# Antibody Fv designs against a glutaredoxin

The target was glutaredoxin from a Deltaproteobacteria bacterium: MARVTMYTTTVCPFCMQAKRLLRERGISYEEINVETDASLRDEMISRAAGRRTVPQIFIDDAHVGGYVELRALADRGGLAHLP

The starting Fv, numbered sequentially along each chain, was: VH: QVQLQQSDAELVKPGASVKISCKASGYTFTVHFIHWVKQKPEQGLEWIGYIFPRNGNTKYNEKFKGKATLTADKSSSTAYMQLNSLTSEDSAVYFCKMGPFAYWGQGTTLTVSS VL: DIVMTQSQKFMSTSLGNRVSVTCKASQNVFNFLAWFQQKPGQSPKTLIYSATNRHSGVPDRFTGSGSGTDFTLTINNVQSEDLAEYFCQQYFTKPKTFGGGTKLEIK

Structure prediction before any mutation:
């Protein structure tokens, strides 16, 4: 069961970079595509404190942010505890 | 307006079980984790675990595995915590809260008395 | 488990002053740090999340600072209603852990 959740849309360059970052580190993740489901988009916005952009990335329910924030966290070793 | 309404205080005997409820309103119940926290006056706050109502996934503090069971009922927007095999050490105020830090319920006082 | 230490158990101040409540994590928690206020007989209220962000409805005289292992909650222009206990909490890793609290007295 993945501890990382990523909200995405189908054509999303930053989503692709975030997925690559996680795959390169062997970290599993759940992808939730919000493009065609208004309830999933509302879920993302609510969990992300009103942010409407993709990707939005969570470890369990802790909000990391988007790709830039994920990259910064990864560079500082903040993903080392994830399987 | 987000509100978490917890069930009333409980007075129970050792060895019993209780089920504390946490009814959510003012937001979509399924989109946020519900966390449970124990507070004793002299011992501070302890995280018990969480449940994600959308899929029922739970995680527990190891200290509470076997003691606490977390469930959620999407149709009533209510989360539950069952505490088993109660002892005086379980006497505390128990809170539910939305997400890692957001809104707290009013608390439910549990008294386990012989 | 990550231990959260609030070295000051009690603090006393006067109206209008500035006070700082400190919190130290035993391991790097990055910015996954929250501050709570608990008034006597009440449930906790969230003040700060992500180390520095004010939660909705929190007056701007409350500010959070720090990252990694050292965090500070600063209360500017202390008001009588700020009489409370203040807790930090890390939510970086399980189990989520809380500081022991700091009781603020207004004299």
């Amino acid at each position: 069961m993945a501890r990382v959740t990523m909200y995405t849309t189908t054509v999303c360059p930053f989503c692709m970079q975030a997925k690559r970052l996680l795959r390169e580190r062997g970290i599993s993740y759940e992808e939730i595509n919000v493009e065609t489901d208004a309830s999933l988009r509302d879920e993302m916005i609510s969990r992300a404190a009103g942010r409407r952009t993709v990707p939005q990335i969570f470890i369990d329910d802790a909000h990391v942010g988007g790709y830039v924030e994920l990259r910064a966290l990864a560079d500082r070793g903040g993903l080392a505890h994830l399987p | 307006q987000v509100q978490l309404q917890q069930s009333d205080a409980e007075l129970v005997k050792p060895g019993a079980s209780v089920k504390i409820s946490c009814k959510a309103s003012g937001y979509t119940f399924t989109v946020h984790f519900i966390h449970w926290v124990k507070q004793k006056p002299e011992q501070g706050l302890e995280w018990i675990g969480y449940i994600f109502p959308r899929n029922g996934n739970t995680k527990y503090n190891e200290k509470f595995k076997g003691k606490a069971t977390l469930t959620a009922d999407k149709s009533s927007s209510t989360a539950y915590m069952q505490l088993n095999s109660l002892t005086s050490e379980d006497s505390a105020v128990y809170f539910c809260k939305m997400g890692p830090f957001a809104y707290w319920g009013q608390g439910t006082t549990l008294t386990v008395s012989s | 488990d990550i231990v959260m230490t609030q070295s000051q158990k009690f603090m006393s101040t006067s109206l209008g002053n500035r006070v700082s409540v400190t919190c130290k994590a035993s391991q790097n928690v990055f910015n996954f740090l929250a501050w709570f206020q608990q008034k006597p007989g009440q449930s906790p209220k969230t003040l700060i999340y992500s180390a520095t962000n004010r939660h909705s409805g929190v007056p701007d005289r409350f500010t959070g600072s720090g990252s990694g292992t050292d965090f500070t909650l600063t209360i500017n222009n202390v008001q009588s209603e700020d009489l409370a206990e203040y807790f930090c909490q890390q939510y970086f890793t399980k189990p989520k852990t809380f500081g022991g609290g700091t009781k603020l007295e207004i004299k």

All structures and binding effects described here were computed, not measured.

## Valine in place of VH Asn57

With valine in place of VH Asn57, in CDR-H2, the design ranked about level with the starting Fv. Both side chains lay against the target's Met1, so exchanging an amide for a hydrophobic group brought no new partner. The starting Fv remained the baseline.

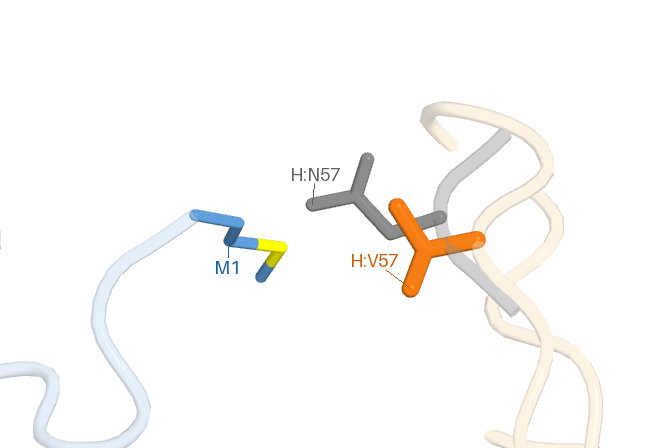
Valine in place of VH Asn57 near target Met1, with the old side chain gray, the new one orange and target residues blue. Dashes in these pictures mark polar contacts in a single prediction; the text counts only contacts that most of the models share.

## Serine in place of VL Lys94, arginine in place of VL Lys96

Serine in place of VL Lys94 and arginine in place of VL Lys96, both in CDR-L3, were predicted to tighten binding. Lys94 had formed a salt bridge with target Asp60, but close to the like charge of target Arg3; serine only grazed them. Arg96 paired with target Asp61, where lysine had merely brushed Asp60.

Moving the salt bridge may have eased repulsion, although VH Lys59 now approached Arg3. VL Phe32 also reached target Val64. Both edits entered the baseline, their separate contributions unknown.

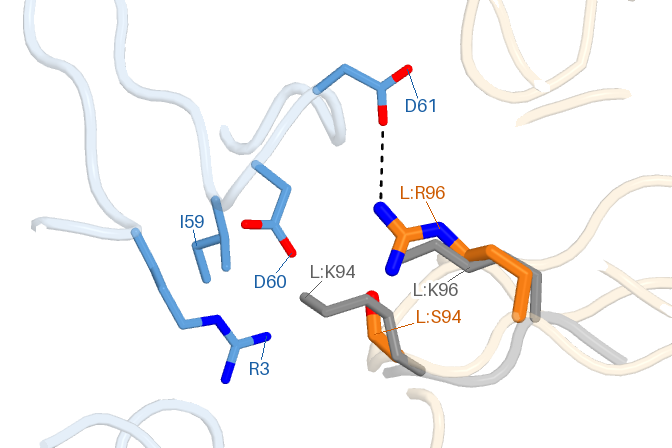
Serine and arginine in place of VL Lys94 and Lys96, with target Arg3, Asp60 and Asp61.

## Threonine in place of VH Val31, isoleucine in place of VH Phe33

In CDR-H1, threonine in place of VH Val31 and isoleucine in place of VH Phe33 ranked far lower. Threonine preserved valine's contact with target Glu43. Isoleucine, however, met only Asp61 of the target's Asp60–Asp61 loop, where the flat ring had covered both residues, and VL Phe32 left target Val64. Reduced coverage may have contributed, but neither edit was tested alone. Both were dropped.

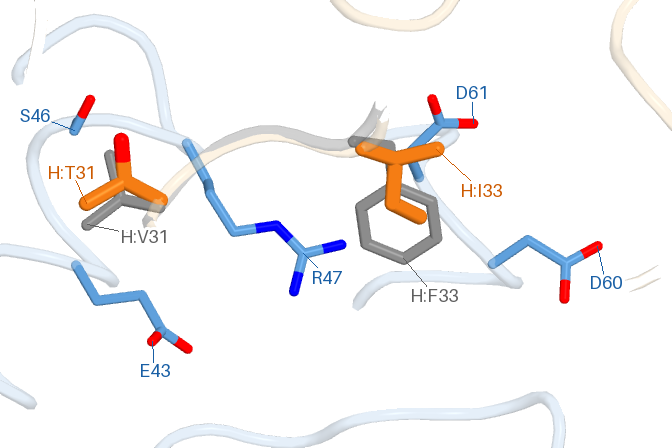
Threonine and isoleucine in place of VH Val31 and Phe33, with target Glu43, Asp60 and Asp61.

## Isoleucine in place of VL Thr93, lysine in place of VL Arg96

The modelled interface improved with isoleucine in place of VL Thr93 and lysine in place of VL Arg96. Threonine had scarcely reached target Arg3 and His81, whereas the larger, nonpolar isoleucine rested against His81. The restored lysine moved the salt bridge from target Asp61 to Asp60, which also gained a hydrogen bond from VL Ser94. Better packing and better pairing of Asp60 could each have helped. This design became the baseline.

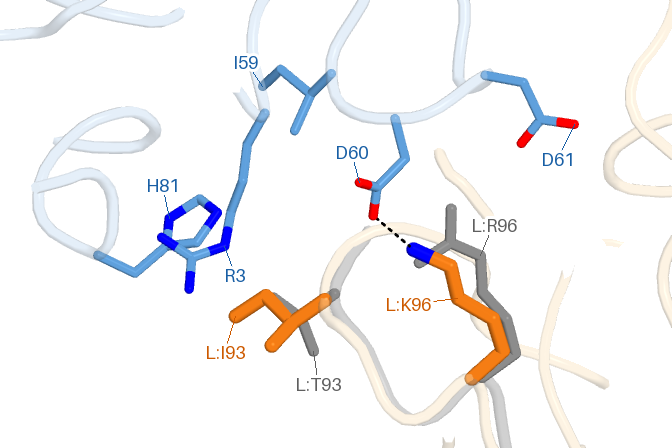
Isoleucine and lysine in place of VL Thr93 and Arg96, with target Asp60, Asp61 and His81.

## Leucine in place of VL Ile93

Leucine in place of VL Ile93 was strongly disfavored by the calculation. It still touched target His81, but VL Ser94 lost its hydrogen bond to target Asp60, and VL Phe32 its contact with target Val64. Since these isomers differ only in branching, side-chain shape may have influenced how the neighboring residues sat. Isoleucine was retained.

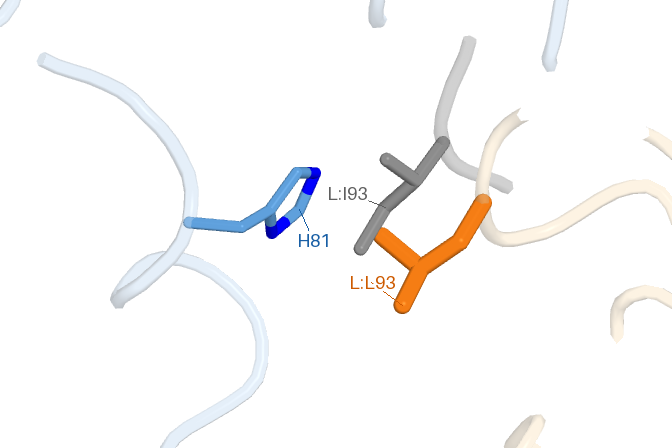
Leucine in place of VL Ile93, with target His81.

## Threonine in place of VH Pro100

Threonine in place of VH Pro100, in CDR-H3, gave weaker predicted binding. Proline had nestled against target Asp61, while threonine only skimmed that residue and target Arg47. VL Ser94 and Lys96 lost their polar bonds to target Asp60, and VH Arg54 gave up packing on target Glu43 and approached the like-charged Arg47. Such scattered changes suggested a shift of the whole Fv. Proline stayed.

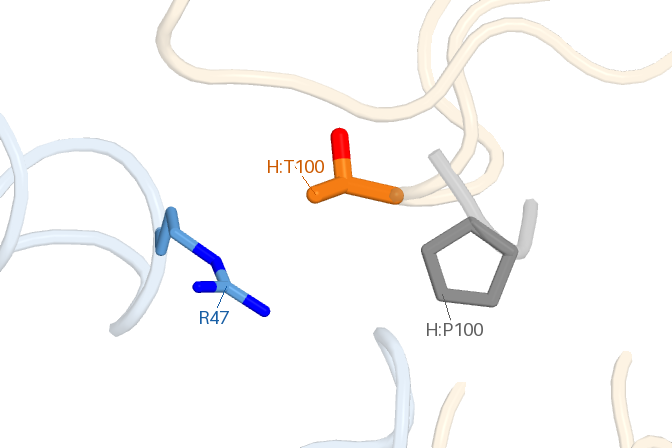
Threonine in place of VH Pro100 near target Arg47, with the old binder laid onto the new pose.

## Histidine in place of VH Arg54, glutamine in place of VH Pro100

With histidine in place of VH Arg54, in CDR-H2, and glutamine in place of VH Pro100, the modelled interface deteriorated sharply. Arginine had formed a salt bridge with Glu43 on a target helix; the shorter, mostly neutral histidine found no lasting partner. Glutamine hydrogen-bonded to the backbone of target Asp61 and touched target Ala62, but VL Ser94 and Lys96 again lost their bonds to target Asp60. The broken charge pairs probably outweighed the gains, and neither edit was kept.

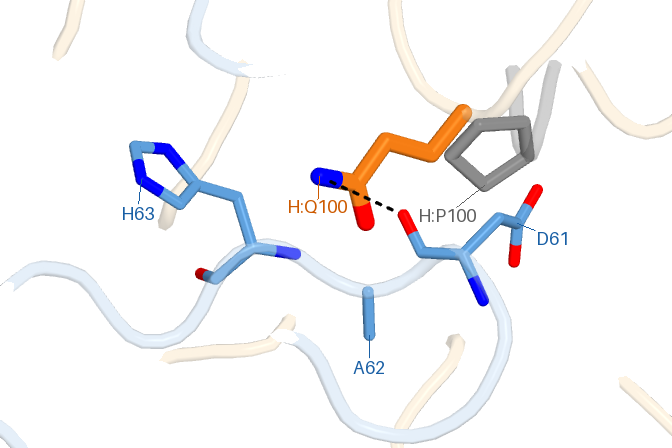
Glutamine in place of VH Pro100, with target Asp61, Ala62 and His63.

## Histidine in place of VH Val31

Histidine in place of VH Val31 was predicted to bind more tightly. Valine had reached only target Glu43, whereas the imidazole ring spread over Asp42, Glu43 and Ser46 of the same helix. A broader side chain with polar edges plausibly suited this acidic, hydrophilic surface. The gain belonged to this edit alone, and it joined the baseline.

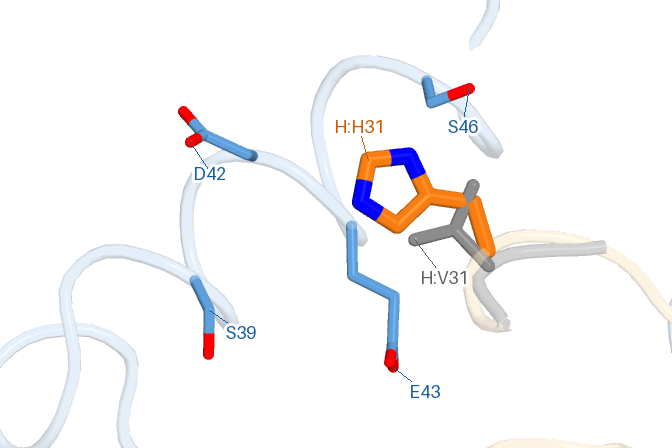
Histidine in place of VH Val31, with target Asp42, Glu43 and Ser46.

## Tyrosine in place of VH His31, asparagine in place of VH Phe33

Tyrosine in place of VH His31, together with asparagine in place of VH Phe33, left the ranking essentially unchanged. Tyrosine covered the same helical patch, and its backbone hydrogen-bonded to target Arg47. Phenylalanine had lain across target Arg47, Asp60 and Asp61; asparagine gave up Asp60 but hydrogen-bonded to the other two. Polar bonds may have compensated for the missing ring, as isoleucine's side chain could not. The baseline stood.

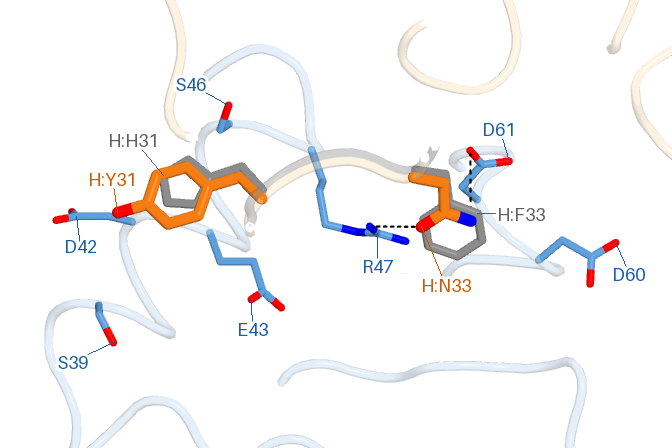
Tyrosine and asparagine in place of VH His31 and Phe33, with target Asp42, Glu43, Ser46, Arg47 and Asp61.

## Isoleucine in place of VH Asn57

The calculation showed no real preference for isoleucine in place of VH Asn57. Asparagine by now had no stable partner, and isoleucine reached target Arg3. As with valine, hydrophobic contact near the target's N-terminus seemed worth little, and the edit was not adopted.

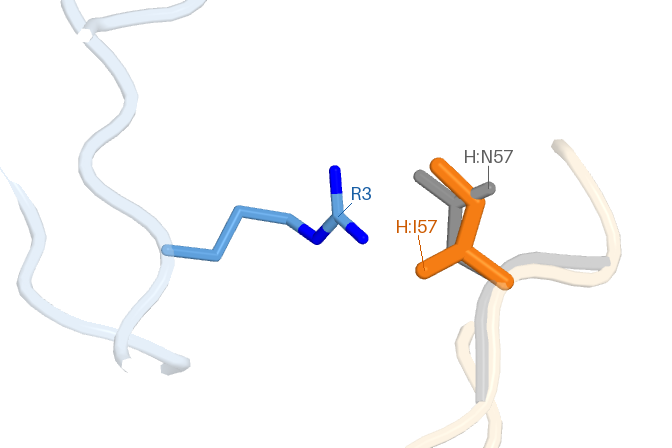
Isoleucine in place of VH Asn57, with target Arg3.

## Serine in place of VH Pro100, phenylalanine in place of VL Ile93

A design with serine in place of VH Pro100 and phenylalanine in place of VL Ile93 ranked alongside the baseline. Serine exchanged proline's packing for hydrogen bonds to the backbone and side chain of target Asp61. Phenylalanine maintained contact with target His81, and neighboring VL Phe92 reached target Ile59 and Leu73. Either both edits were tolerated or their effects cancelled; neither was carried forward.

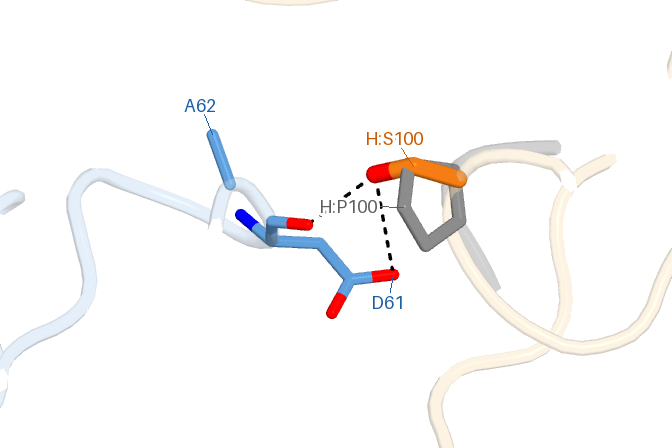
Serine in place of VH Pro100, with target Asp61 and Ala62.

## Phenylalanine in place of VH Tyr50

Predicted binding held steady with phenylalanine in place of VH Tyr50, in CDR-H2. Removing the hydroxyl cost a hydrogen bond to target Asp60, but the ring stayed against it. The bond may have been dispensable because VL Ser94 and Lys96 also served that carboxylate. Tyrosine remained in the baseline.

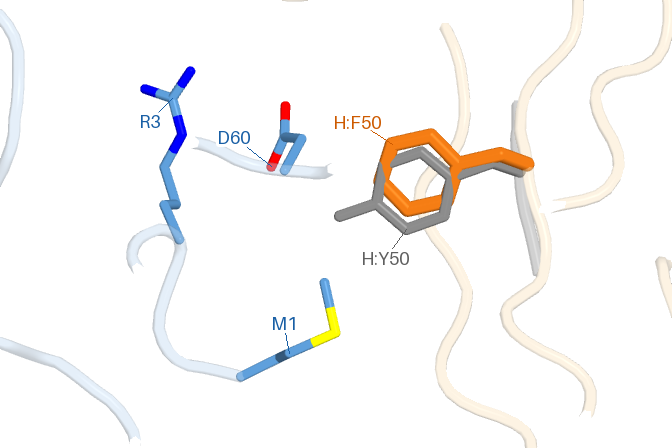
Phenylalanine in place of VH Tyr50, with target Met1, Arg3 and Asp60.

## Glutamate in place of VH Gly99, alanine in place of VL Ile93

Glutamate in place of VH Gly99, in CDR-H3, and alanine in place of VL Ile93 were predicted to bind much more weakly. Where glycine had just brushed target Asp61, glutamate set one negative charge beside another, and VH Pro100 lost its contact there. Alanine no longer reached target His81, and the bond from VL Ser94 to target Asp60 disappeared. Repulsion and lost packing were both plausible causes. Both edits were discarded.

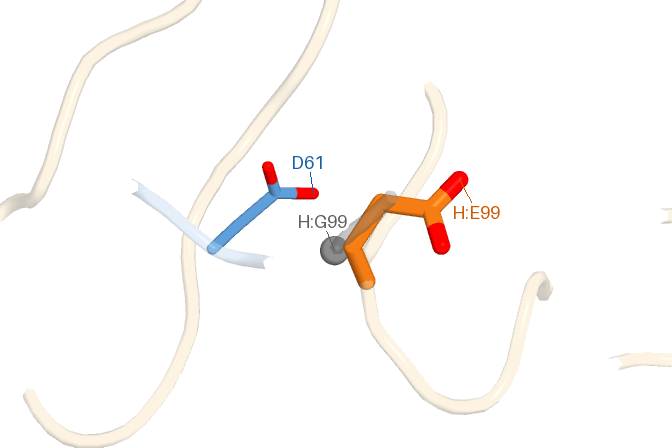
Glutamate in place of VH Gly99, with target Asp61.

## Leucine in place of VH Phe52

Leucine in place of VH Phe52, in CDR-H2, ranked lower. The ring had leaned on target Glu43, but leucine made no persistent contact, and VH Phe33 slipped off target Asp60. The position apparently needed the ring's reach more than hydrophobicity alone, so phenylalanine was kept.

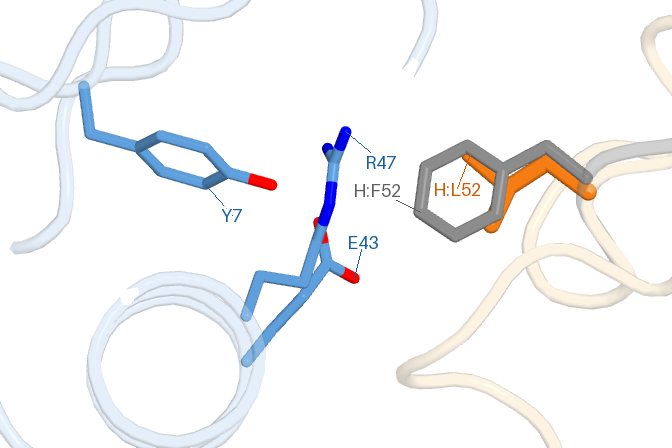
Leucine in place of VH Phe52, with target Tyr7, Glu43 and Arg47.

## Asparagine in place of VH Pro100, histidine in place of VL Ser94

The calculation disfavored asparagine in place of VH Pro100 combined with histidine in place of VL Ser94. Asparagine hydrogen-bonded to target Asp61 much as serine had, and histidine kept the hydrogen bond to target Asp60 while adding packing. VL Phe32 traded target Val64 for Leu73. These contacts did not readily explain the decline, and the baseline was unchanged.

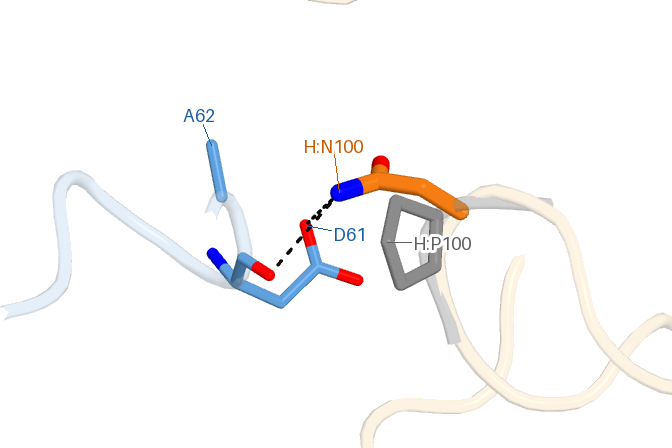
Asparagine in place of VH Pro100, with target Asp61 and Ala62.

## The final design and the target's preferences

The best design carried histidine in place of VH Val31, isoleucine in place of VL Thr93 and serine in place of VL Lys94. It ranked far higher than the starting Fv, with a confidently predicted interface.

Its sequence was: VH: QVQLQQSDAELVKPGASVKISCKASGYTFTHHFIHWVKQKPEQGLEWIGYIFPRNGNTKYNEKFKGKATLTADKSSSTAYMQLNSLTSEDSAVYFCKMGPFAYWGQGTTLTVSS VL: DIVMTQSQKFMSTSLGNRVSVTCKASQNVFNFLAWFQQKPGQSPKTLIYSATNRHSGVPDRFTGSGSGTDFTLTINNVQSEDLAEYFCQQYFISPKTFGGGTKLEIK

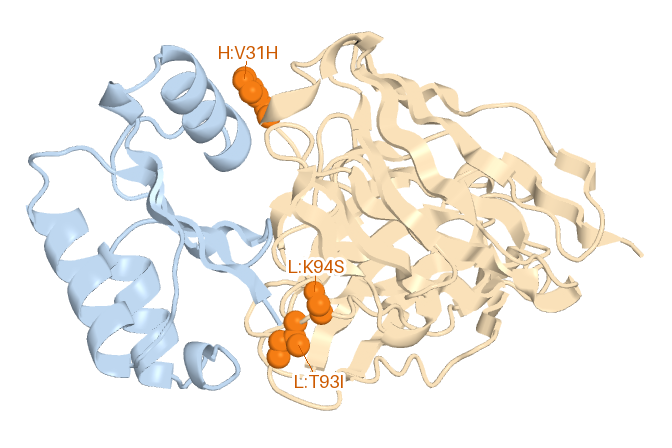
The final complex, with the target pale blue, the binder pale orange and side chains that differ from the start as orange spheres.

At the target's Asp60–Asp61 loop, the predictions favored hydrogen-bond donors and a positive charge, supplied by VH His35, VL Ser94 and VL Lys96, with packing from VH Phe33, Tyr50 and Pro100. Along the target helix bearing Glu43, they favored rings at VH positions 31 and 52, accompanied by VH His32 and the salt bridge from VH Arg54. Target His81 was well served by VL Ile93, while VL Phe30, Phe32, Tyr91 and Phe92, never edited, covered the patch around target Ala62, Val64, Leu73 and Gly78.

The predictions argued against leucine at VL 93 or VH 52 and threonine at VH 100. Less certainly, because the evidence came from paired edits, they discouraged an acid beside target Asp61, lysine beside target Arg3, isoleucine at VH 33 and removal of VH Arg54. Extra contacts alone did not ensure a gain, and every design that broke the hydrogen bond from VL position 94 to target Asp60 ranked lower.